The surface this binder covers is one face of a bundle of helices. It mixes greasy patches, built around tryptophan, methionine and isoleucine, with a band of acidic residues and a few lysines. It belongs to crAss001_48 related protein, from Elizabethkingia, and the sequence here may be just one domain of it. The binder is a nanobody, which meets the target mainly through its three loops, CDR1, CDR2 and CDR3. Everything below is computed, not measured: a structure prediction model supplies the shapes, and its confidence in the interface stands in for the effect of each mutation.

Target sequence: MKKDNLQPHQQRVVEEHKELKERHSKLWDFIMENPIYLTLPDEEKADLKIQLDAMATYVDVLERRINRF
Starting nanobody: QVQLVESVGGLVQPGDSLRLSCAASGPTSSKQIMAWFRQVPGKEREFVSHILTPRRINYADSVEGRFTISRDSAKRTVYLQMNTLAPEDTAAYYCAAVRRFSDGLRRPETYSSWGQGTLVTVSS

Folding the sequences together gives this model.
């Protein structure tokens, strides 16, 4: 892929992917390793797991789009 | 879609060790929970081990103390070091992966990607 020849909207997708992947990684570490997670209400823990899955899906879709540039 | 490829298994003697590997590949790099399962013909796949993070690892009671799971994130590879093998460890060993955290990670139904399986035979 020739990312150095990207259109402005494609450049925004690349930037969005980088930021989202970073946020996903932080949420992953929080859920898996941070003891504060275990202290949260059950409803919040459930929503954080849903959010993690949604972010992973979004990261994967952005990667597929980028791979076609 | 993560693709998983296990190393070649083998035929070993009781008391021997064997190390399996499972390499992940695919167009996306999303984090995965990695696991090993095993299956004796005619029985259901049984949980062996999984690794969520370097500090969150679980084993089936039958293998704890003898088997060790580890991961090389740079190579996208998970390993299963099997020590003190016994005839009852004879099975097809499968690598599995999933991105969703849940309480059901000891059940094969929670995993979305599977390797082809590799046979480990411990002679009696």
């Amino acid at each position: 892929m020739k990312k150095d020849n990207l259109q402005p909207h494609q450049q925004r997708v690349v930037e969005e992917h980088k930021e989202l992947k970073e946020r996903h990684s932080k949420l992953w570490d929080f859920i898996m390793e941070n003891p504060i997670y275990l202290t949260l209400p059950d409803e919040e823990k459930a929503d954080l797991k849903i959010q993690l899955d949604a972010m992973a899906t979004y990261v994967d879709v952005l990667e597929r789009r980028i791979n076609r540039f | 879609q993560v693709q998983l490829v296990e190393s070649v298994g083998g035929l070993v003697q009781p008391g021997d060790s064997l190390r399996l590997s499972c390499a992940a590949s695919g167009p996306t790099s999303s984090k995965q929970i990695m696991a090993w399962f095993r299956q004796v013909p005619g029985k259901e796949r049984e949980f062996v081990s999984h690794i969520l993070t370097p500090r969150r690892i679980n084993y089936a009671d039958s293998v704890e103390g003898r088997f060790t799971i580890s991961r090389d994130s740079a190579k996208r590879t998970v390993y299963l070091q099997m020590n003190t093998l016994a005839p009852e460890d004879t099975a097809a060993y499968y690598c599995a992966a999933v991105r969703r955290f849940s309480d059901g990670l000891r059940r094969p139904e929670t995993y979305s990607s599977w390797g082809q399986g590799t046979l480990v035979t411990v002679s009696s």

Residues are numbered sequentially along each chain. In the starting model, K31 in CDR1 pairs with the target's D29, and L52, T53 and R56 in CDR2 sit on its M32. In CDR3, R99 pairs with the target's D53 and D60, while F101 lies against I31, M32 and K49.

The first round pairs S29R in CDR1 with F101W in CDR3. S29 hydrogen-bonds to the target's K21 and E63, and F101 packs against I31, M32 and K49. Does the S29R, F101W variant bind the target more tightly than the starting design does?

Result: no, less tightly, by prediction. The model no longer places either new residue with confidence, so there are no contacts to read. Both side chains are larger than the ones they replace, which may be hard to fit, but the round can't say which one hurts.

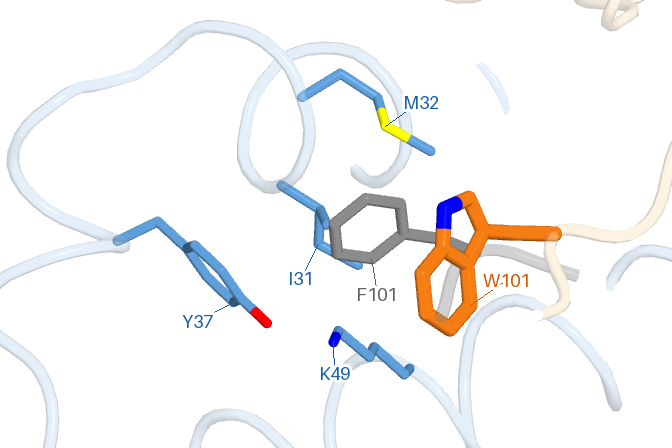
F101W in close-up, old side chain gray and new one orange, with the target's I31, M32, Y37 and K49 in blue. Each close-up shows one of several predicted models, with close polar atoms joined by dashes; a bond that most other predictions lack is treated as absent in the text.

Next come Q32E in CDR1 and R99W in CDR3. Q32 only grazes the target's W28. R99 does far more, forming salt bridges with D53 and D60, packing on A56 and T57, and hydrogen-bonding to T57. Is the Q32E, R99W pair deleterious to binding of the target?

Result: yes, the pair is predicted to be deleterious. The binding pose becomes uncertain. R99W removes a positive charge that faces two acids, a likely part of the loss, though Q32E may share the blame.

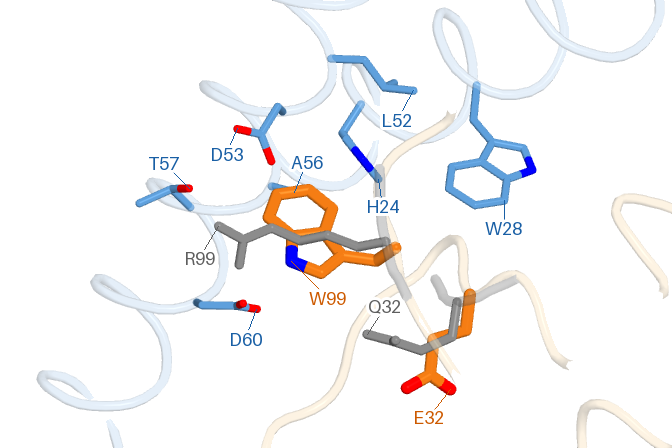
R99W and Q32E laid onto the earlier design's pose, near the target's H24, W28, L52, D53, A56, T57 and D60.

This round changes three residues of the starting design: K31F, T53M and R99K. K31 pairs with the target's D29 and packs on S25 and W28, T53 touches M32 and E33, and R99 reaches D53 and D60. Is the effect of the trio on affinity positive, negative, or null?

Result: negative, and strongly so in the prediction. The model loses its grip on how the variant docks. K31F gives up the charge opposite D29, which probably matters. R99K keeps its charge, and nothing here separates its effect from the others.

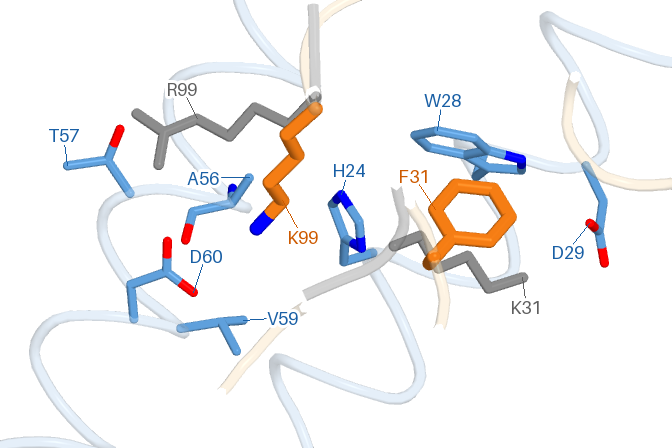
K31F and R99K laid onto the earlier design's pose, near the target's H24, W28, D29, A56, T57, V59 and D60.

Now CDR2 alone, with L52A and R56H. Both old side chains, L52 and R56, pack on the target's M32. Suppose L52A and R56H were present. Would this binder become a poorer binder of the target?

Result: no, a better one, according to the model. Both mutations carry forward. A52 now touches W28 as well as M32, and H56 stays on M32. Elsewhere, R99 gains packing on H24 and V59. A smaller residue at 52 may let the loop sit closer, but the two changes came together and can't be ranked.

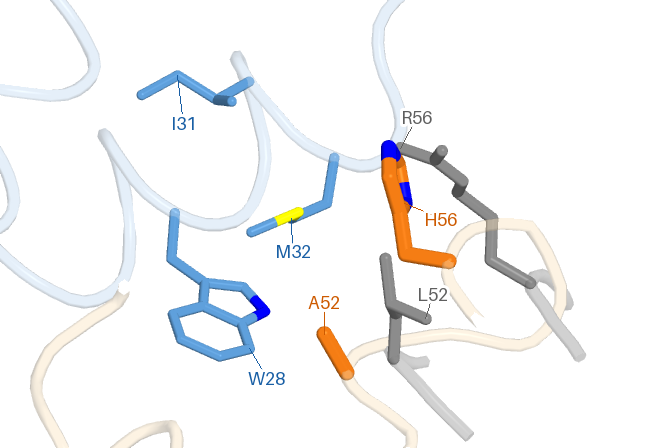
L52A and R56H in close-up, with the target's W28, I31 and M32.

With those two in place, the current lead meets R100L in CDR3. In this model R100 packs on the target's A56. Does R100L reduce the binder's affinity for the target?

Result: yes, the model expects it to. L100 packs on D53 instead, and A52 loses its touch on W28. A greasy side chain against an aspartate is a poor chemical match, and the lost positive charge is the likely reason.

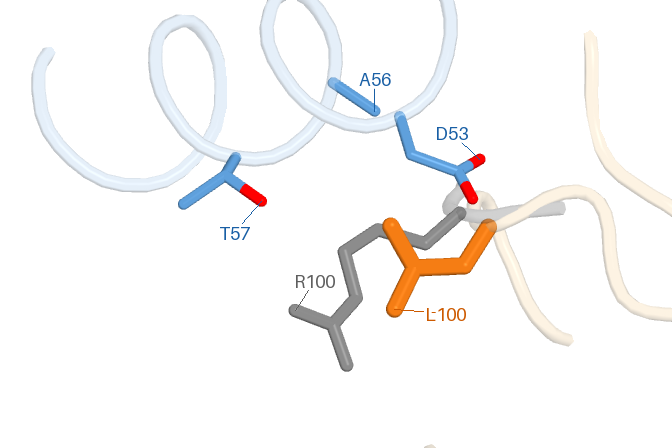
R100L in close-up, with the target's D53, A56 and T57.

T28D puts an acid into CDR1 of the same lead, where T28 has no steady contact with the target. Does T28D make the binder–target association less stable?

Result: yes, less stable, in the prediction. D28 does form a salt bridge with the target's K21, but it also sits close to E63, another negative charge. That repulsion probably offsets the gain.

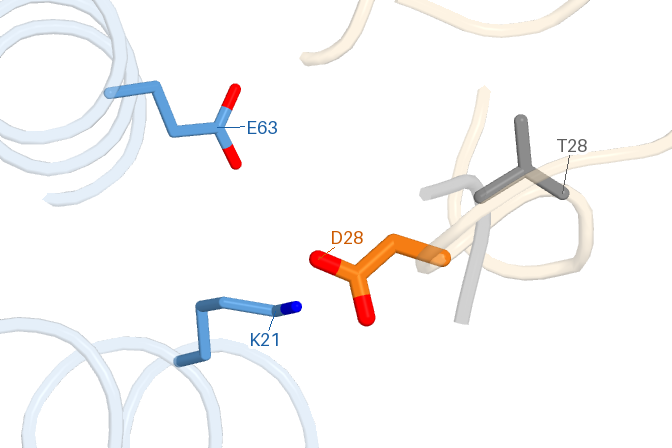
T28D in close-up, with the target's K21 and E63.

Three small swaps arrive together: P27N in CDR1, T53S in CDR2 and S102N in CDR3. In the current lead P27 has no steady contact, T53 packs on the target's M32, and S102 only brushes D53. Does the P27N, T53S, S102N variant bind the target more tightly than the current lead does?

Result: yes, more tightly, by prediction, and all three join the lead. Yet the contacts hardly move: N27 skims H17, K21 and E63, S53 stays on M32, and N102 still only brushes D53. They don't explain the gain, or show which mutation brings it.

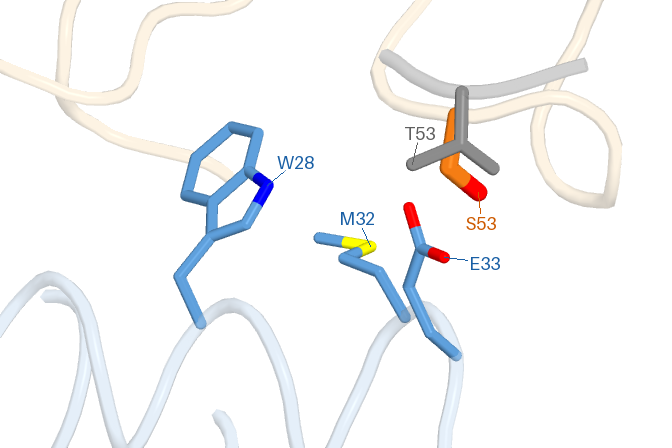
T53S in close-up, with the target's W28, M32 and E33.

Two of those positions change again, through S53Y and N102Y. S53 rests on the target's M32, and N102 lightly meets D53. Are S53Y and N102Y deleterious to binding of the target?

Result: yes, deleterious, and the predicted drop is large. No trustworthy pose remains. Tyrosine is much bulkier than serine or asparagine, so crowding is a fair guess, though at which position is unknown.

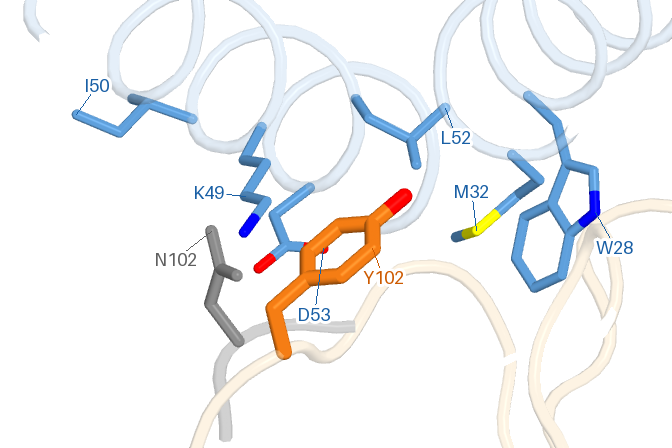
N102Y laid onto the earlier design's pose, near the target's W28, M32, K49, I50, L52 and D53.

Back in CDR1, K31T and Q32K are joined by H56L in CDR2. K31 pairs with the target's D29 and packs on S25 and W28, Q32 just reaches W28, and H56 packs on M32. Is the effect of these three on affinity positive, negative, or null?

Result: negative, the model predicts. T31 loses its steady contacts, while K32 picks up H24, S25 and W28, and L56 stays on M32. The new lysine doesn't restore the salt bridge to D29, a plausible cause, but H56L is also in play.

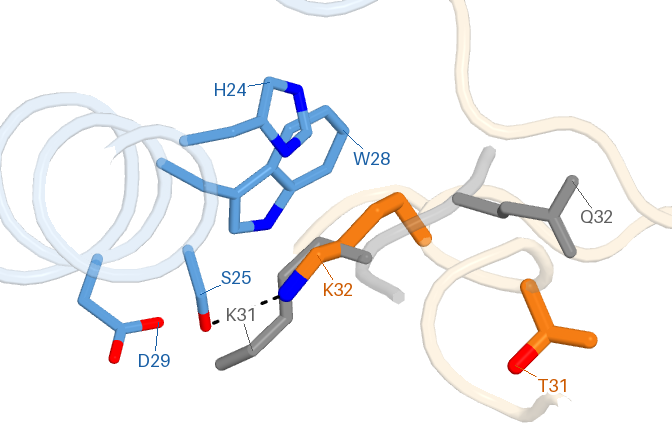
Q32K and K31T in close-up, with the target's H24, S25, W28 and D29.

K31M tests that lysine by itself. K31 still pairs with the target's D29 and packs on S25 and W28. Suppose K31M were present. Would this binder become a poorer binder of the target?

Result: yes, a much poorer one, as modelled. The predicted docking falls apart. Methionine is long like lysine but has no charge to offer D29, so the charge itself seems to matter here.

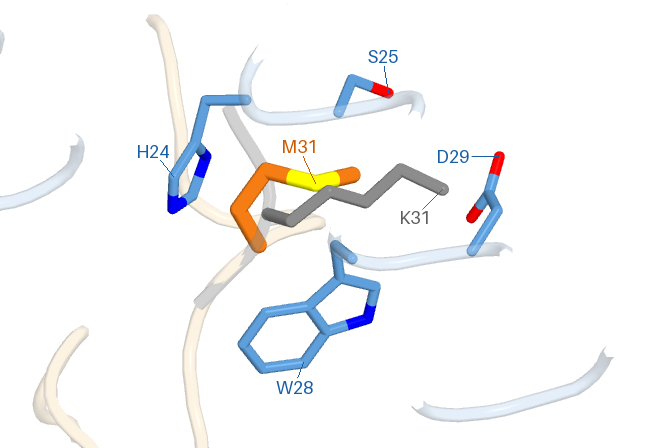
K31M in close-up, with the target's H24, S25, W28 and D29.

R100F returns to CDR3, where R100 now hydrogen-bonds to the target's T57. Does R100F reduce the binder's affinity for the target?

Result: yes, it is predicted to reduce it. F100 packs on D53, A56 and T57, so it has plenty to touch. What it lacks is a positive charge in an acidic neighborhood, the likeliest reason that packing doesn't pay.

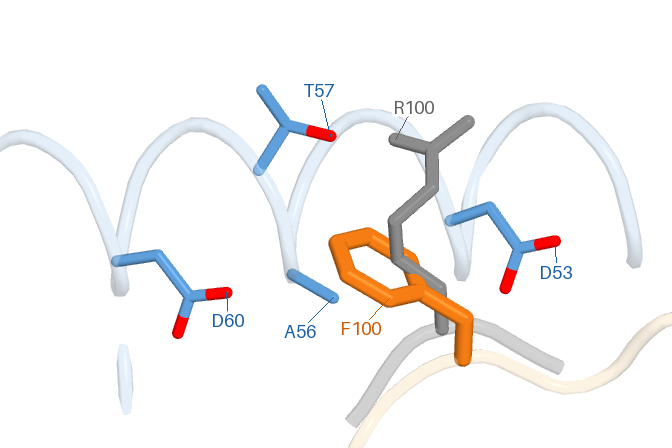
R100F in close-up, with the target's D53, A56, T57 and D60.

H56I is a single change in CDR2, where H56 packs on the target's M32. Does H56I make the binder–target association less stable?

Result: yes, less stable, by the model's estimate. I56 keeps the packing on M32, but nearby A52 lets go of W28 and R55 lets go of E33. Those small losses may contribute, though the contacts at 56 itself don't explain the result.

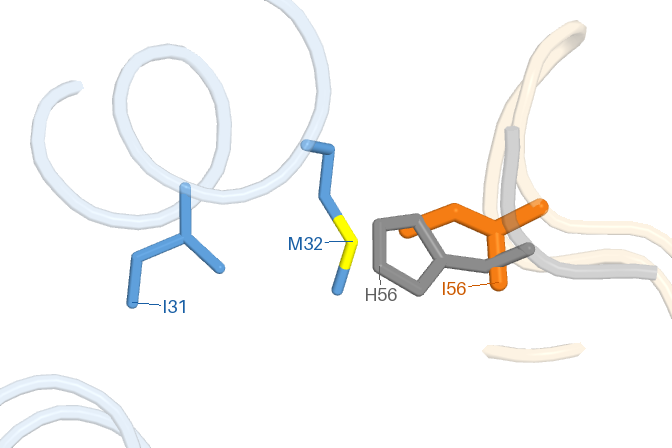
H56I in close-up, with the target's I31 and M32.

I33V trims a CDR1 residue that packs on the target's W28. Does the I33V variant bind the target more tightly than the current lead does?

Result: yes, more tightly, in the prediction, and V33 joins the lead. It still packs on W28. F101 regains its packing on I31, and R99's backbone gains a hydrogen bond to H24. The slightly smaller side chain may simply fit better beside the tryptophan.

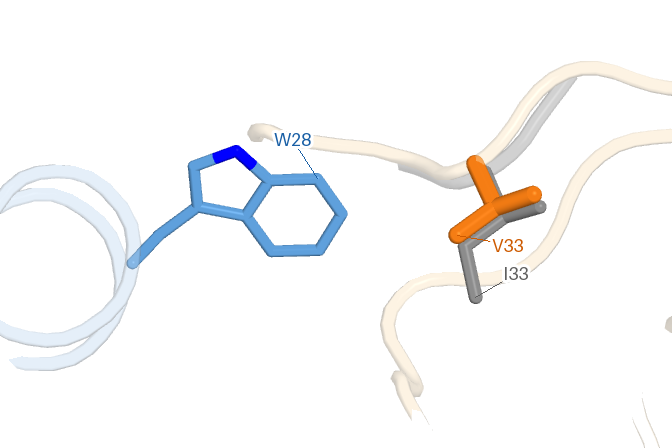
I33V in close-up, with the target's W28.

R100K swaps one positive charge for another. R100 in the current lead packs on the target's D53 and A56, hydrogen-bonds to T57 and pairs with D60. Is R100K deleterious to binding of the target?

Result: no, it is predicted to be advantageous, and K100 is carried forward. It packs only on D53, while N102 now packs there too. On paper K100 has fewer contacts than the arginine, so they don't account for the gain. The positive charge, at least, is kept.

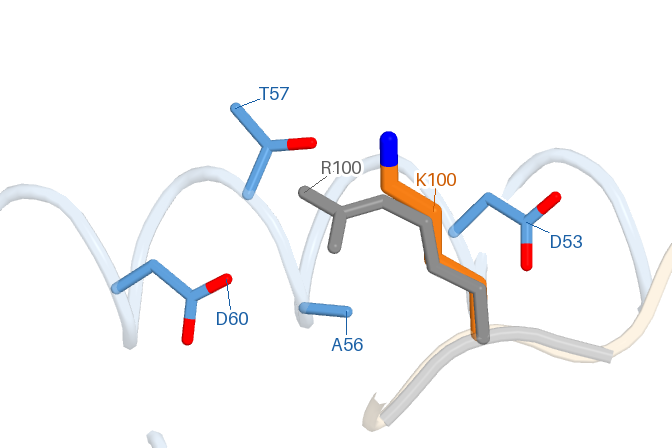
R100K in close-up, with the target's D53, A56, T57 and D60.

K31T comes back, this time with S53R. K31 holds its salt bridge to the target's D29 and its packing on S25 and W28, and S53 sits on M32. Is the effect of K31T and S53R on affinity positive, negative, or null?

Result: negative, with a large predicted loss. The model can't settle on a pose. Losing the charge opposite D29 is again a likely factor, and the much larger arginine at 53 may add to it.

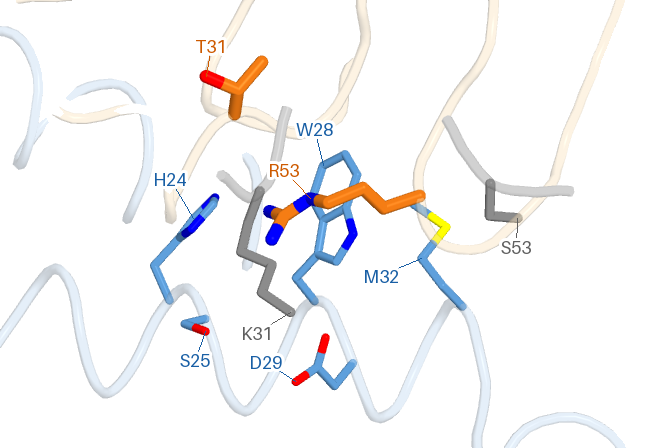
S53R and K31T laid onto the earlier design's pose, near the target's H24, S25, W28, D29 and M32.

V33W puts a large aromatic ring where V33 lightly touches the target's W28. Suppose V33W were present. Would this binder become a poorer binder of the target?

Result: yes, a far poorer one, the model says. W33 packs on both W28 and M32, but S53 loses M32 and N102 loses D53. The bulky ring probably displaces its neighbors.

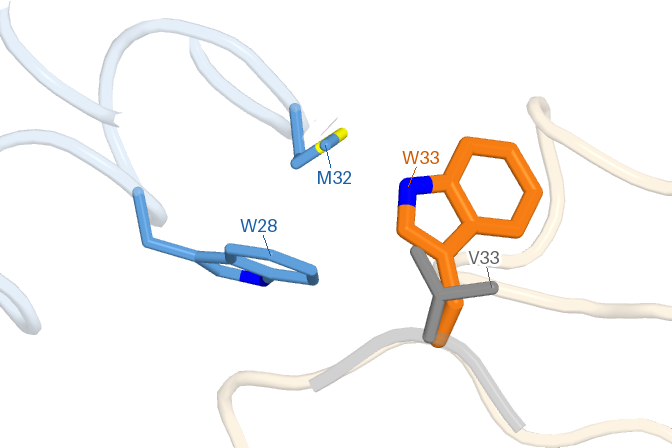
V33W in close-up, with the target's W28 and M32.

The best design is therefore the lead that entered that last round, carrying P27N, I33V, L52A, T53S, R56H, R100K and S102N. It is predicted to be far better than the start, with a confidently modelled interface.

Final nanobody: QVQLVESVGGLVQPGDSLRLSCAASGNTSSKQVMAWFRQVPGKEREFVSHIASPRHINYADSVEGRFTISRDSAKRTVYLQMNTLAPEDTAAYYCAAVRKFNDGLRRPETYSSWGQGTLVTVSS

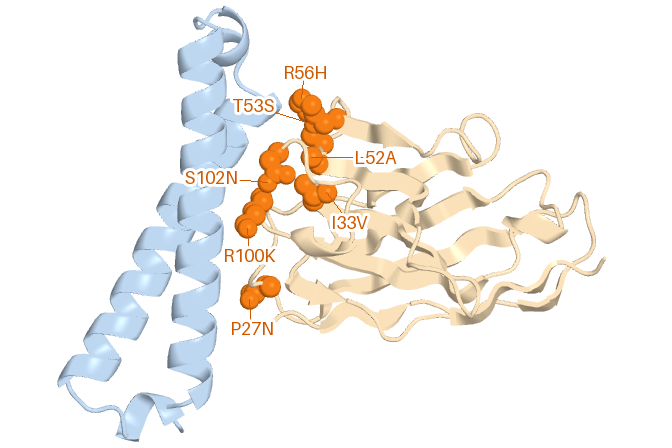
The whole final complex, target pale blue and binder pale orange, with the changed side chains as orange spheres.

What does this target want from a binder? The predictions favor a positive charge at 31, facing the target's D29: methionine alone costs a great deal, and threonine or phenylalanine appear only in losing combinations. They also favor a positive charge at 100, near D53, where lysine beats arginine and both leucine and phenylalanine lose. R99 reaches D60 and E63 in the final model and looks worth keeping, though it was never tested alone. The same caution covers F101, which packs on M32 and K49.

Around W28 and M32, the predictions lean toward modest side chains. Valine beats isoleucine at 33, and tryptophan fails badly. Alanine at 52 and serine at 53 arrived in winning combinations, so their own shares are unknown. Histidine at 56 is preferred to isoleucine. At 102, asparagine meets D53 in the final model, but its separate value is unproven.

What to avoid is large rings at 33, greasy replacements at 100, loss of the charge at 31, and an acid at 28, close to E63. More contact is not always better: F100 and W33 both touch plenty, and both are predicted to weaken binding.